# Antibody substitutions against an SCP2 domain-containing protein

The target is an SCP2 domain-containing protein from Pseudomonadota: MSRPAKYVQGSPGWFDMIGALLCEAIAQEGPDPHLEWSFVERYSDGFELAPGLIQGIRLDIRSGEARYRVGVGREEAGDATVDVTSATARELNRLPQAEPGFDRMMAAALAAGSLRIEGDLTPIAAALSKTHDEIVARTV

The starting antibody Fv, numbered sequentially along each chain, is: VH: EVQLQESGPGLVKPGGSLSLSCAASGFLFRNFIMSWVRQTPERGLEWVAYIGQTGKKKYAPSTVKGRFTVSRDNAKNTLYLQMNSLTSEDTAVYYCAAGVQYAGYHKEYWGQGTLVTVSS VL: DIQMTQSPASLSASVGDRVTITCRASENVYKYLAWYQQKPGKSPKLLVYNADTLYEGVPSRFSGSGSGTDFSLTISSLQPEDFATYYCQHLHRPPYTFGSGTKLEIK

Predicted starting complex, target first:
């Protein structure tokens, strides 16, 4: 039996893994075919992956389907946008959501401003919750 | 300790105006979506409005009918509801609520509610 | 507007009973549904979100299920503190309407 591949936090391959997991989870939910909605997560201290695109991911739900892109503009926003420092993202992605430290670290990150959330995440909330522990398992 | 405290009870005549406020403490207000929900024995719970972290607003159109404005002041950790052209149907207990959800993290807080009475 | 129909409107039960409360949406709300508990003179308390996920601190005797238009809240063994009014709310698109409530009373 083989273990899943592991990806370096914040690498393009890591964001590809996240996008694939999220799109699969959304597909299993059967999204509203009339929903048009977008999500951006970016590293506030992110380095460029390509000209004009920093560490981050954009996900679009449209026509009953989710698609994603690795790398986002510095000012790019979705209907919901998350800004997180790379250090905070790393700490949170080492914690399965059942760990008592998960909630404390999330609360501390929000309080410090190293994690900021803008907009209504409801359309992606179930997918984010379902995939978190798998993301933790595949992150180095 | 988390607290949401709505302004005290209000009594206003039909056609009048009232501004509600909700003071928040114990959490980082700017990271939360803020909402107003009202309640009567006849109609139960009614969602009224929300305002996102960056100020995007949504209203229940048949409830509000263009008469209410939600706003927030992140520096003062305060949510507001300006209510105009009030009728007796606007008599209710008004709650403020705060919510944030990301990954497996979900926090939701409610105030104790404040009674608004619209009566002659 | 999406209408949320709860049933029953009221229910009498004894401590230790298993009860199920239902909620039906007038159109598909997928899994964007929450359940609340409210006691007289108090604000609503979140029990379940995303149809089946328990909010932190909610006892495991509570469970939610369903998707699309048909949803249930089940309490597996009633405790004295569970006698309250229960509301569903969809969160699919504004306005985020609530059901009319189910009052659970001690028999």
């Amino acid at each position: 039996m083989s273990r899943p591949a592991k990806y370096v936090q914040g690498s393009p391959g890591w964001f590809d893994m996240i996008g694939a997991l999220l799109c699969e989870a959304i597909a299993q939910e059967g999204p509203d075919p009339h929903l048009e909605w977008s999500f951006v997560e970016r590293y506030s201290d992110g380095f460029e992956l390509a000209p004009g695109l920093i560490q981050g991911i954009r996900l679009d739900i449209r026509s009953g389907e989710a698609r994603y892109r690795v790398g986002v503009g510095r000012e790019e926003a979705g209907d919901a946008t998350v800004d997180v420092t790379s250090a905070t993202a790393r700490e949170l992605n080492r914690l399965p959501q059942a760990e008592p430290g998960f909630d404390r670290m999330m609360a501390a990150a929000l309080a410090a401003g190293s994690l900021r959330i803008e907009g209504d995440l409801t359309p992606i909330a179930a997918a984010l919750s379902k995939t978190h522990d798998e993301i933790v398992a595949r992150t180095v | 300790e988390v607290q949401l405290q709505e302004s005290g009870p209000g009594l206003v005549k039909p056609g009048g105006s009232l501004s509600l406020s909700c003071a928040a403490s114990g959490f980082l207000f700017r990271n939360f979506i803020m909402s107003w929900v009202r309640q009567t024995p006849e109609r139960g719970l009614e969602w009224v409005a929300y305002i996102g972290q960056t100020g995007k607003k949504k209203y229940a159109p048949s409830t509000v009918k263009g008469r209410f404005t939600v706003s927030r002041d992140n520096a003062k950790n305060t949510l507001y509801l300006q209510m105009n052209s009030l009728t007796s149907e606007d008599t209710a207990v008004y709650y403020c609520a705060a919510g944030v959800q990301y990954a497996g993290y979900h926090k939701e807080y409610w105030g104790q509610g404040t009674l608004v009475t619209v009566s002659s | 507007d999406i209408q949320m129909t709860q049933s029953p409107a009221s229910l009498s039960a004894s401590v230790g009973d298993r009860v199920t409360i239902t909620c039906r949406a007038s159109e598909n709300v997928y899994k964007y549904l929450a359940w609340y508990q409210q006691k007289p003179g108090k604000s609503p308390k979140l029990l379940v979100y995303n149809a089946d996920t328990l909010y932190e601190g909610v006892p495991s005797r509570f469970s939610g299920s369903g998707s699309g238009t048909d949803f249930s809240l089940t309490i597996s063994s009633l405790q004295p503190e569970d006698f309250a009014t229960y509301y569903c709310q969809h969160l699919h698109r504004p306005p985020y309407t609530f059901g009319s409530g189910t009052k659970l009373e001690i028999k």

All structures and binding outcomes described here are computed predictions, and none comes from an experiment.

1. Light Tyr32Leu, in CDR-L1, is expected to hurt. The tyrosine rests against target Thr122 and Pro123 and hydrogen-bonds to the Pro123 backbone, whereas leucine only grazes Thr122. The shorter side chain, lacking a hydroxyl, probably cannot hold this loop as well. The starting design remains the parent.

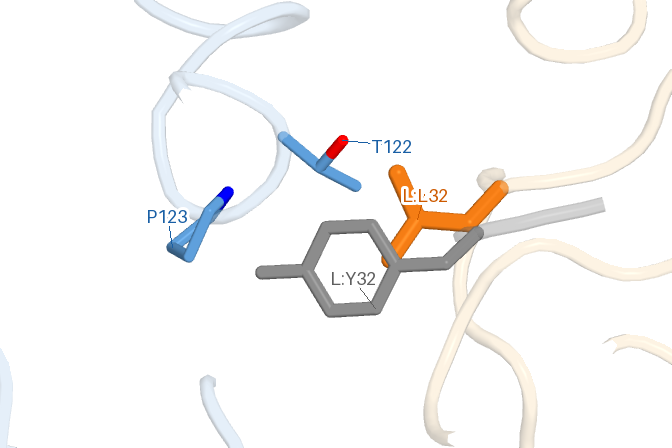
Light Tyr32Leu beside target Thr122 and Pro123, with the old side chain gray, the new one orange and target residues blue. Throughout, dashed lines are the polar contacts of just the one model drawn; the text counts only contacts that most of the models share.

2. With heavy Val100Trp and light Leu91Thr, the modelled interaction gets far weaker. In the parent these CDR3 residues lie just within reach of target Ile117 and Thr122, respectively. The variant cannot be placed reliably on the target, so no contacts explain the result, although crowding by tryptophan is one possibility. Neither substitution is kept.

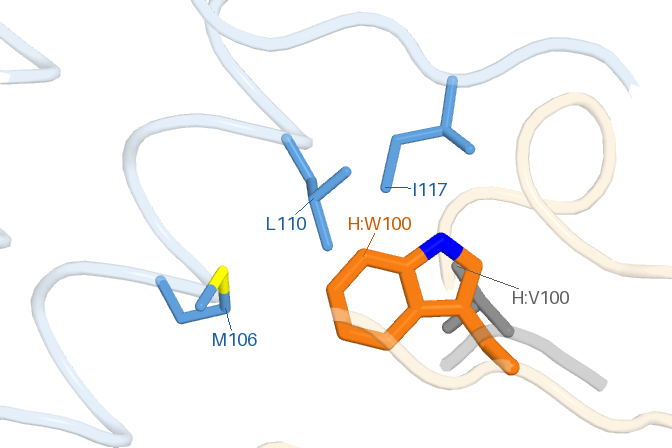
Heavy Val100Trp with target Met106, Leu110 and Ile117.

3. Heavy Val100Ile and heavy Gln101Glu, both in CDR-H3, are together predicted to be advantageous. Isoleucine's extra carbon turns a glancing contact with target Ile117 into hydrophobic packing against Leu110 and Ile117. Glutamate lies against target Ala125, as glutamine does. The pair becomes the parent, although light Tyr32 loses its backbone hydrogen bond and light Asn50 leaves target Ala126.

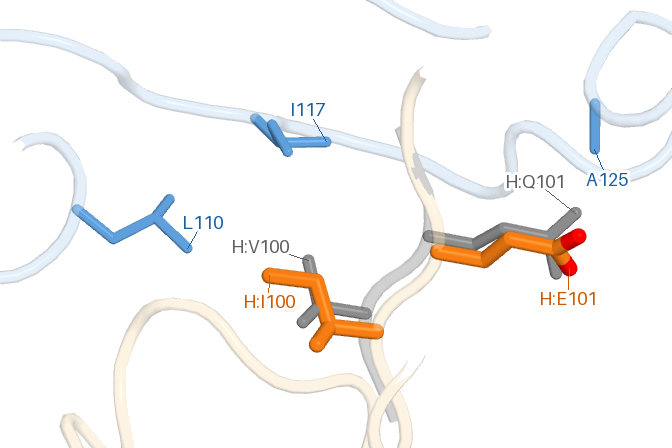
Heavy Gln101Glu and Val100Ile with target Leu110, Ile117 and Ala125.

4. Light Tyr96Arg, in CDR-L3, is expected to help. Tyrosine makes only marginal contact with target Asp120 in this parent, while arginine forms a salt bridge with it and a hydrogen bond to target Thr122. A long, positively charged side chain appears to suit this acidic loop, and the arginine is carried forward.

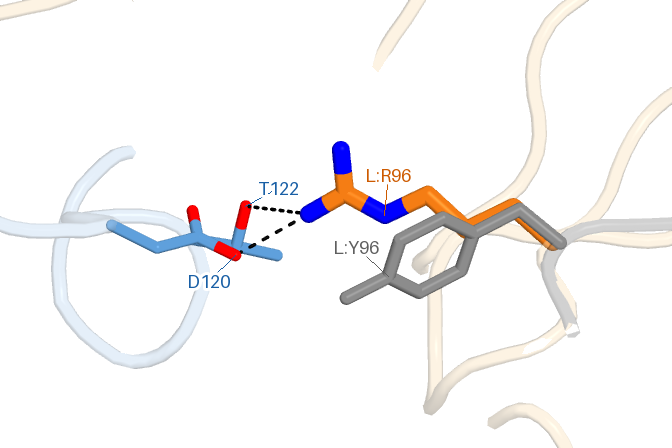
Light Tyr96Arg with target Asp120 and Thr122.

5. The combination of heavy Ile100Val and light Tyr32Lys is predicted to be tolerated, with little net change. Valine loosens the packing on target Leu110 and Ile117, and lysine keeps the contact with Thr122 but not Pro123. Unless the substitutions offset each other, isoleucine's closer fit may matter less than its contacts suggest. The parent stands.

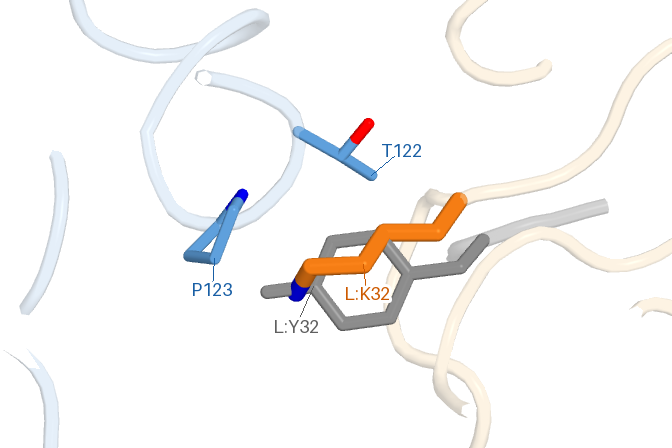
Light Tyr32Lys with target Thr122 and Pro123.

6. Heavy Tyr105Leu with light Tyr30Trp is predicted to be severely damaging. Heavy Tyr105, in CDR-H3, spans Asp103, Met106 and Leu110 on a target helix, but leucine reaches only Met106. In CDR-L1, tryptophan spreads along the target loop from Gly30 to Pro33, trading a hydrogen bond to Asp32 for bonds to the backbone. Lost helix coverage may outweigh this wider contact, though the effects are not separated. Both tyrosines stay.

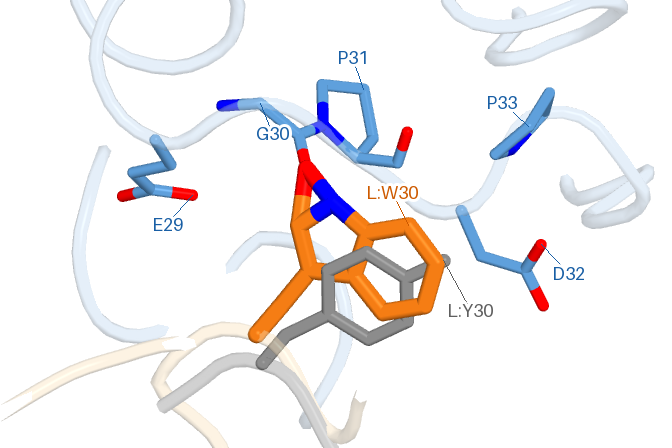
Light Tyr30Trp along target Glu29, Gly30, Pro31, Asp32 and Pro33.

7. Heavy Gln53Trp and heavy Thr54Lys, in CDR-H2, make the modelled interaction much weaker. Both new residues contact target Glu118, tryptophan with a hydrogen bond, but lysine forms no salt bridge and glutamine's bond to the target Gly119 backbone disappears. The end of this target strand may accommodate large side chains poorly. The pair is dropped.

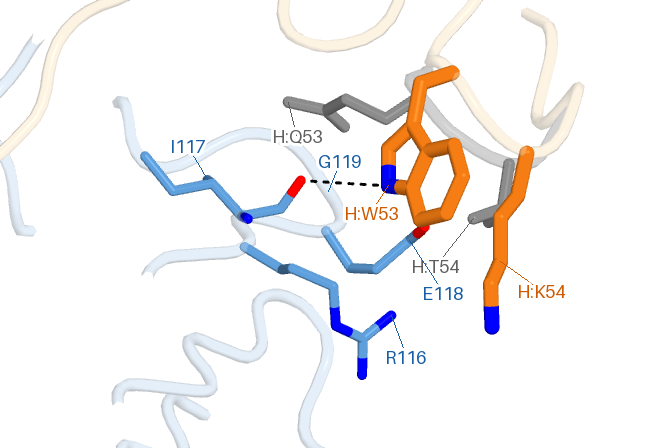
Heavy Gln53Trp and Thr54Lys beside target Arg116, Ile117, Glu118 and Gly119.

8. Heavy Thr54Gln with light Arg96Ile is expected to hurt. Glutamine preserves threonine's contact with target Glu118, although neighboring heavy Gln53 loses its own. Nonpolar isoleucine replaces neither the salt bridge to target Asp120 nor the hydrogen bond to Thr122, which is the likelier cost given variant 4. The parent is unchanged.

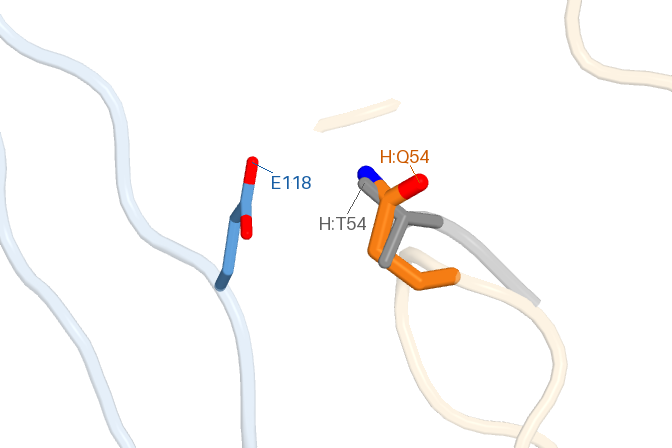
Heavy Thr54Gln beside target Glu118.

9. Heavy Ile33Val, in CDR-H1, is predicted to be damaging. Isoleucine sits against target Asp120, whereas valine, a carbon smaller, merely brushes Gly119. Close steric fit seems to count here even against a charged residue, and isoleucine is retained.

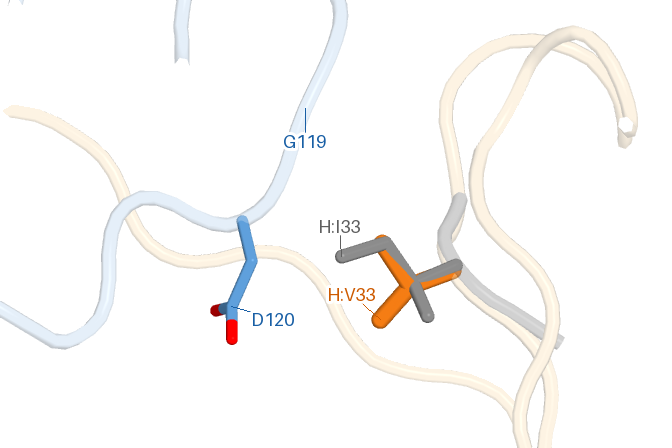
Heavy Ile33Val with target Gly119 and Asp120.

10. When heavy Ile33Arg accompanies heavy Thr54Tyr, the modelled interaction gets far weaker. Arginine gives up isoleucine's packing and skims target Gly119 and Asp120 without forming a salt bridge. Tyrosine contacts target Glu118, as threonine does. Either could be responsible, but placing an opposite charge near Asp120 is evidently no guarantee of pairing. Neither is kept.

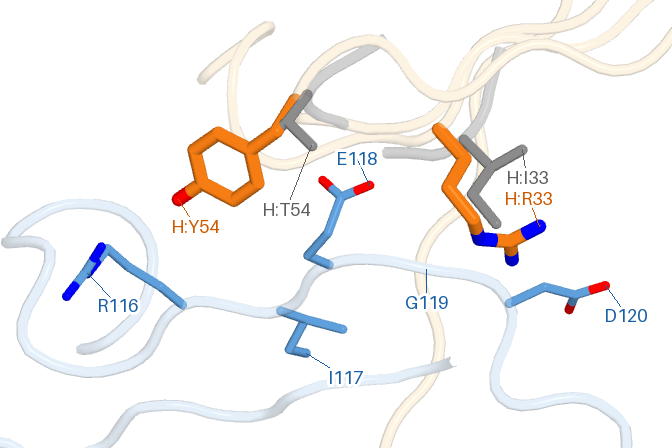
Heavy Thr54Tyr and Ile33Arg along target Arg116, Ile117, Glu118, Gly119 and Asp120.

11. Heavy Asn31Ser and heavy Gly104Ser are together expected to hurt. In CDR-H3, serine hydrogen-bonds to target Gln97, which glycine scarcely reaches. In CDR-H1, the shorter side chain withdraws from target Leu110, and heavy Leu28 loses target Ala111. The new polar bonds may not repay this lost packing, or the loop may need glycine's flexibility. The parent stays.

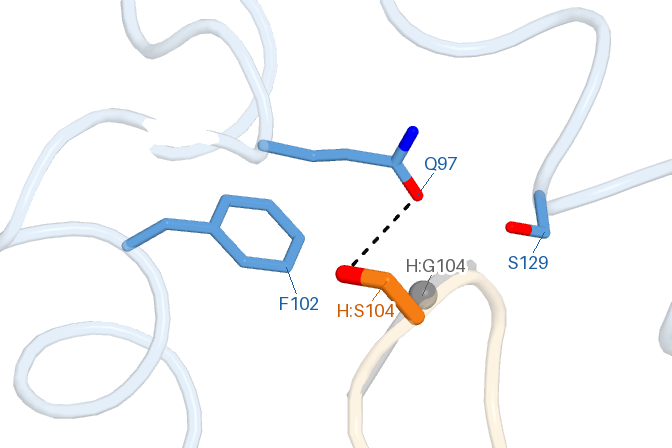
Heavy Gly104Ser with target Gln97, Phe102 and Ser129.

12. With heavy Gly52Glu and heavy His106Lys, the modelled interaction gets stronger. Glutamate, in CDR-H2, settles against target Gly119 where glycine has no lasting contact, despite approaching the like charge of Asp120. Neither histidine nor lysine at heavy 106 engages the target steadily. Heavy Asn31 gains a hydrogen bond to the target Ile117 backbone, and heavy Arg30 meets target Arg116, another like-charge pairing. A closer fit along this strand may explain the gain, which cannot be assigned to either substitution. This variant becomes the parent.

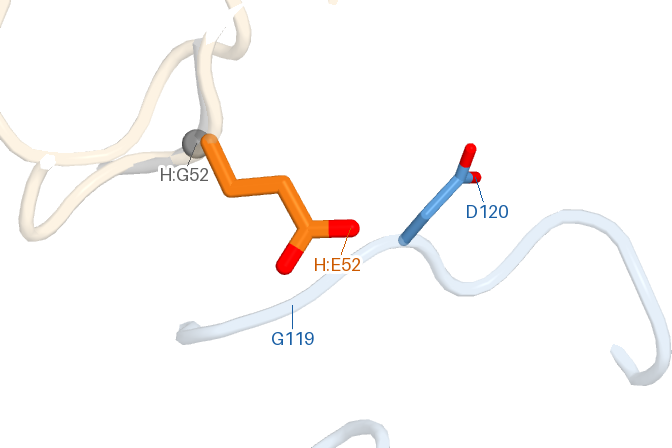
Heavy Gly52Glu with target Gly119 and Asp120.

13. Heavy Thr54Ser with heavy Gly99Asn is predicted to be tolerated, leaving the interaction about the same. Serine keeps the hydrogen bond that threonine now makes to target Glu118 and adds one involving backbone, but gives up the packing. Heavy 99, in CDR-H3, has no persistent target contact either way. A small hydroxyl residue seems sufficient at heavy 54. The parent is kept.

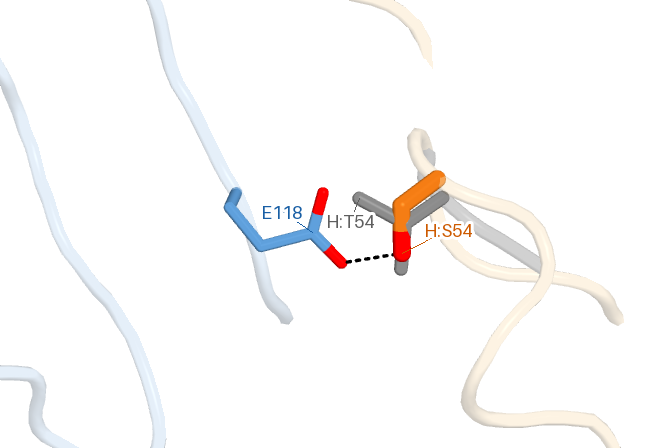
Heavy Thr54Ser beside target Glu118.

14. Pairing heavy Thr54Ser with light Tyr32Leu is expected neither to help nor to hurt. Serine again hydrogen-bonds to target Glu118, and leucine matches tyrosine's contact with Thr122, although light His92 loses its bond to target Asp32. Unlike in variant 1, the tyrosine has no backbone hydrogen bond to lose, which may explain the different outcome. The parent remains.

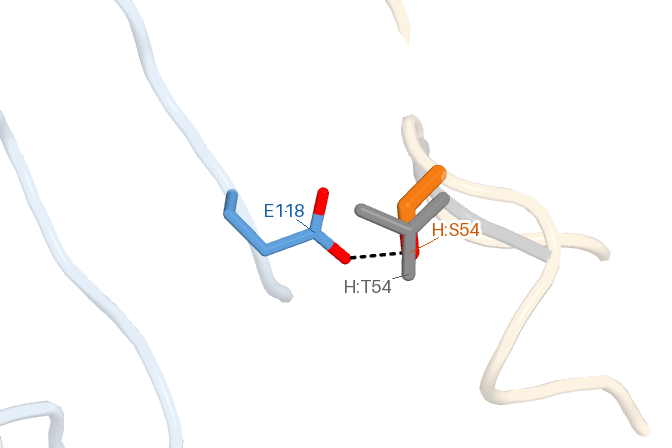
Heavy Thr54Ser with target Glu118.

15. Heavy Glu101Phe together with light Arg96Lys is predicted to be damaging. Phenylalanine lies on target Ala125, as glutamate does, and lysine preserves the salt bridge to Asp120. Heavy Lys57 even gains a salt bridge to target Asp79. These contacts do not account for the decline, and both substitutions are discarded.

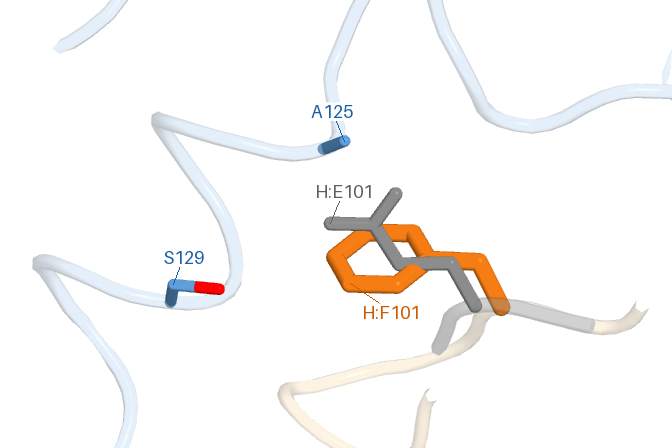
Heavy Glu101Phe with target Ala125 and Ser129.

16. The modelled interaction gets weaker with heavy Tyr50His and heavy Gly104Asp. Tyrosine, in CDR-H2, presses on target Asp120 and hydrogen-bonds to it, while the shorter histidine hardly reaches it. Aspartate adds hydrogen bonds to target Gln97 and Ser129. As in variant 11, new bonds from heavy 104 accompany a loss elsewhere, so their own worth is unclear. The parent is retained.

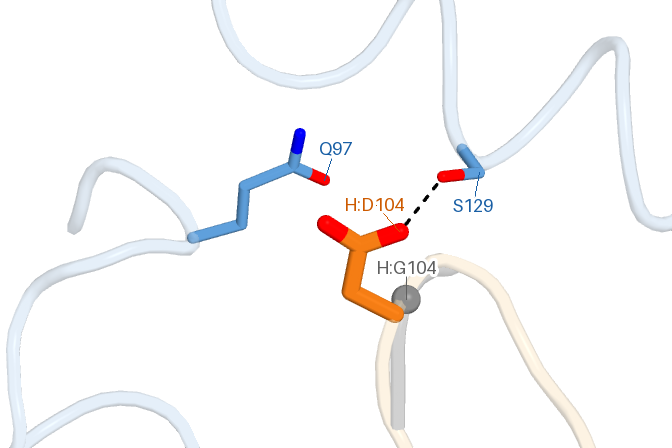
Heavy Gly104Asp with target Gln97 and Ser129.

17. Heavy Lys107Val with light Arg96Leu is expected to hurt badly. The parent's CDR-H3 lysine and CDR-L3 arginine form salt bridges to target Asp103 and Asp120, respectively, which nonpolar side chains cannot replace. The variant yields no dependable binding arrangement, plausibly because it loses both charge pairs at once. It is not adopted.

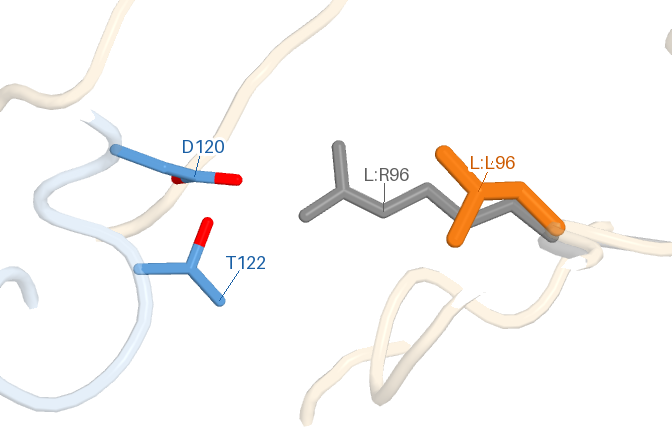
Light Arg96Leu, laid onto the earlier design's pose, with target Asp120 and Thr122.

The best design is variant 12, which carries heavy Gly52Glu, Val100Ile, Gln101Glu and His106Lys with light Tyr96Arg. It is predicted to bind far better than the starting antibody, through a confidently modelled interface.

Its sequence is: VH: EVQLQESGPGLVKPGGSLSLSCAASGFLFRNFIMSWVRQTPERGLEWVAYIEQTGKKKYAPSTVKGRFTVSRDNAKNTLYLQMNSLTSEDTAVYYCAAGIEYAGYKKEYWGQGTLVTVSS VL: DIQMTQSPASLSASVGDRVTITCRASENVYKYLAWYQQKPGKSPKLLVYNADTLYEGVPSRFSGSGSGTDFSLTISSLQPEDFATYYCQHLHRPPRTFGSGTKLEIK

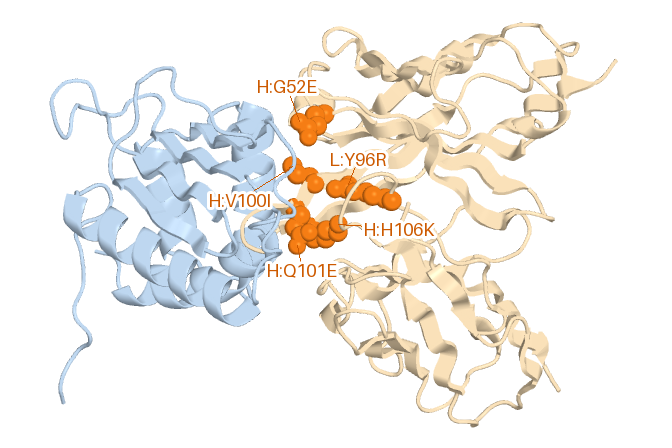
The final complex, with the target pale blue, the antibody pale orange and side chains that differ from the start as orange spheres.

The predictions favor a binder that covers the target's hydrophobic patch and pairs with the acidic residues around it. Heavy Tyr102, never substituted, lies among target Val82, Met106, Leu115, Ile117, Leu121 and Leu128 and hydrogen-bonds to Glu41. Heavy Tyr105 covers the adjoining helix, and an aliphatic residue at heavy 100 meets target Leu110 and Ile117. Target Asp120 appears best served by arginine at light 96, the only gain traced to a single substitution, supported by isoleucine at heavy 33 and tyrosine at heavy 50. Heavy Lys107 pairs with target Asp103.

Along target Ile117 to Gly119, the models favor backbone hydrogen bonds from heavy Asn31 and Gln53 and a small hydroxyl residue at heavy 54. Glutamates at heavy 52 and 101 and lysine at heavy 106 belong to favorable pairs, with their separate contributions unknown, while light 32 is permissive once its backbone bond is gone. The predictions argue against shortening heavy 33 and, less directly because the substitutions come in pairs, against bulk at heavy 53, 54 and 100, nonpolar residues at light 96, and new peripheral contacts gained alongside a loss of established packing.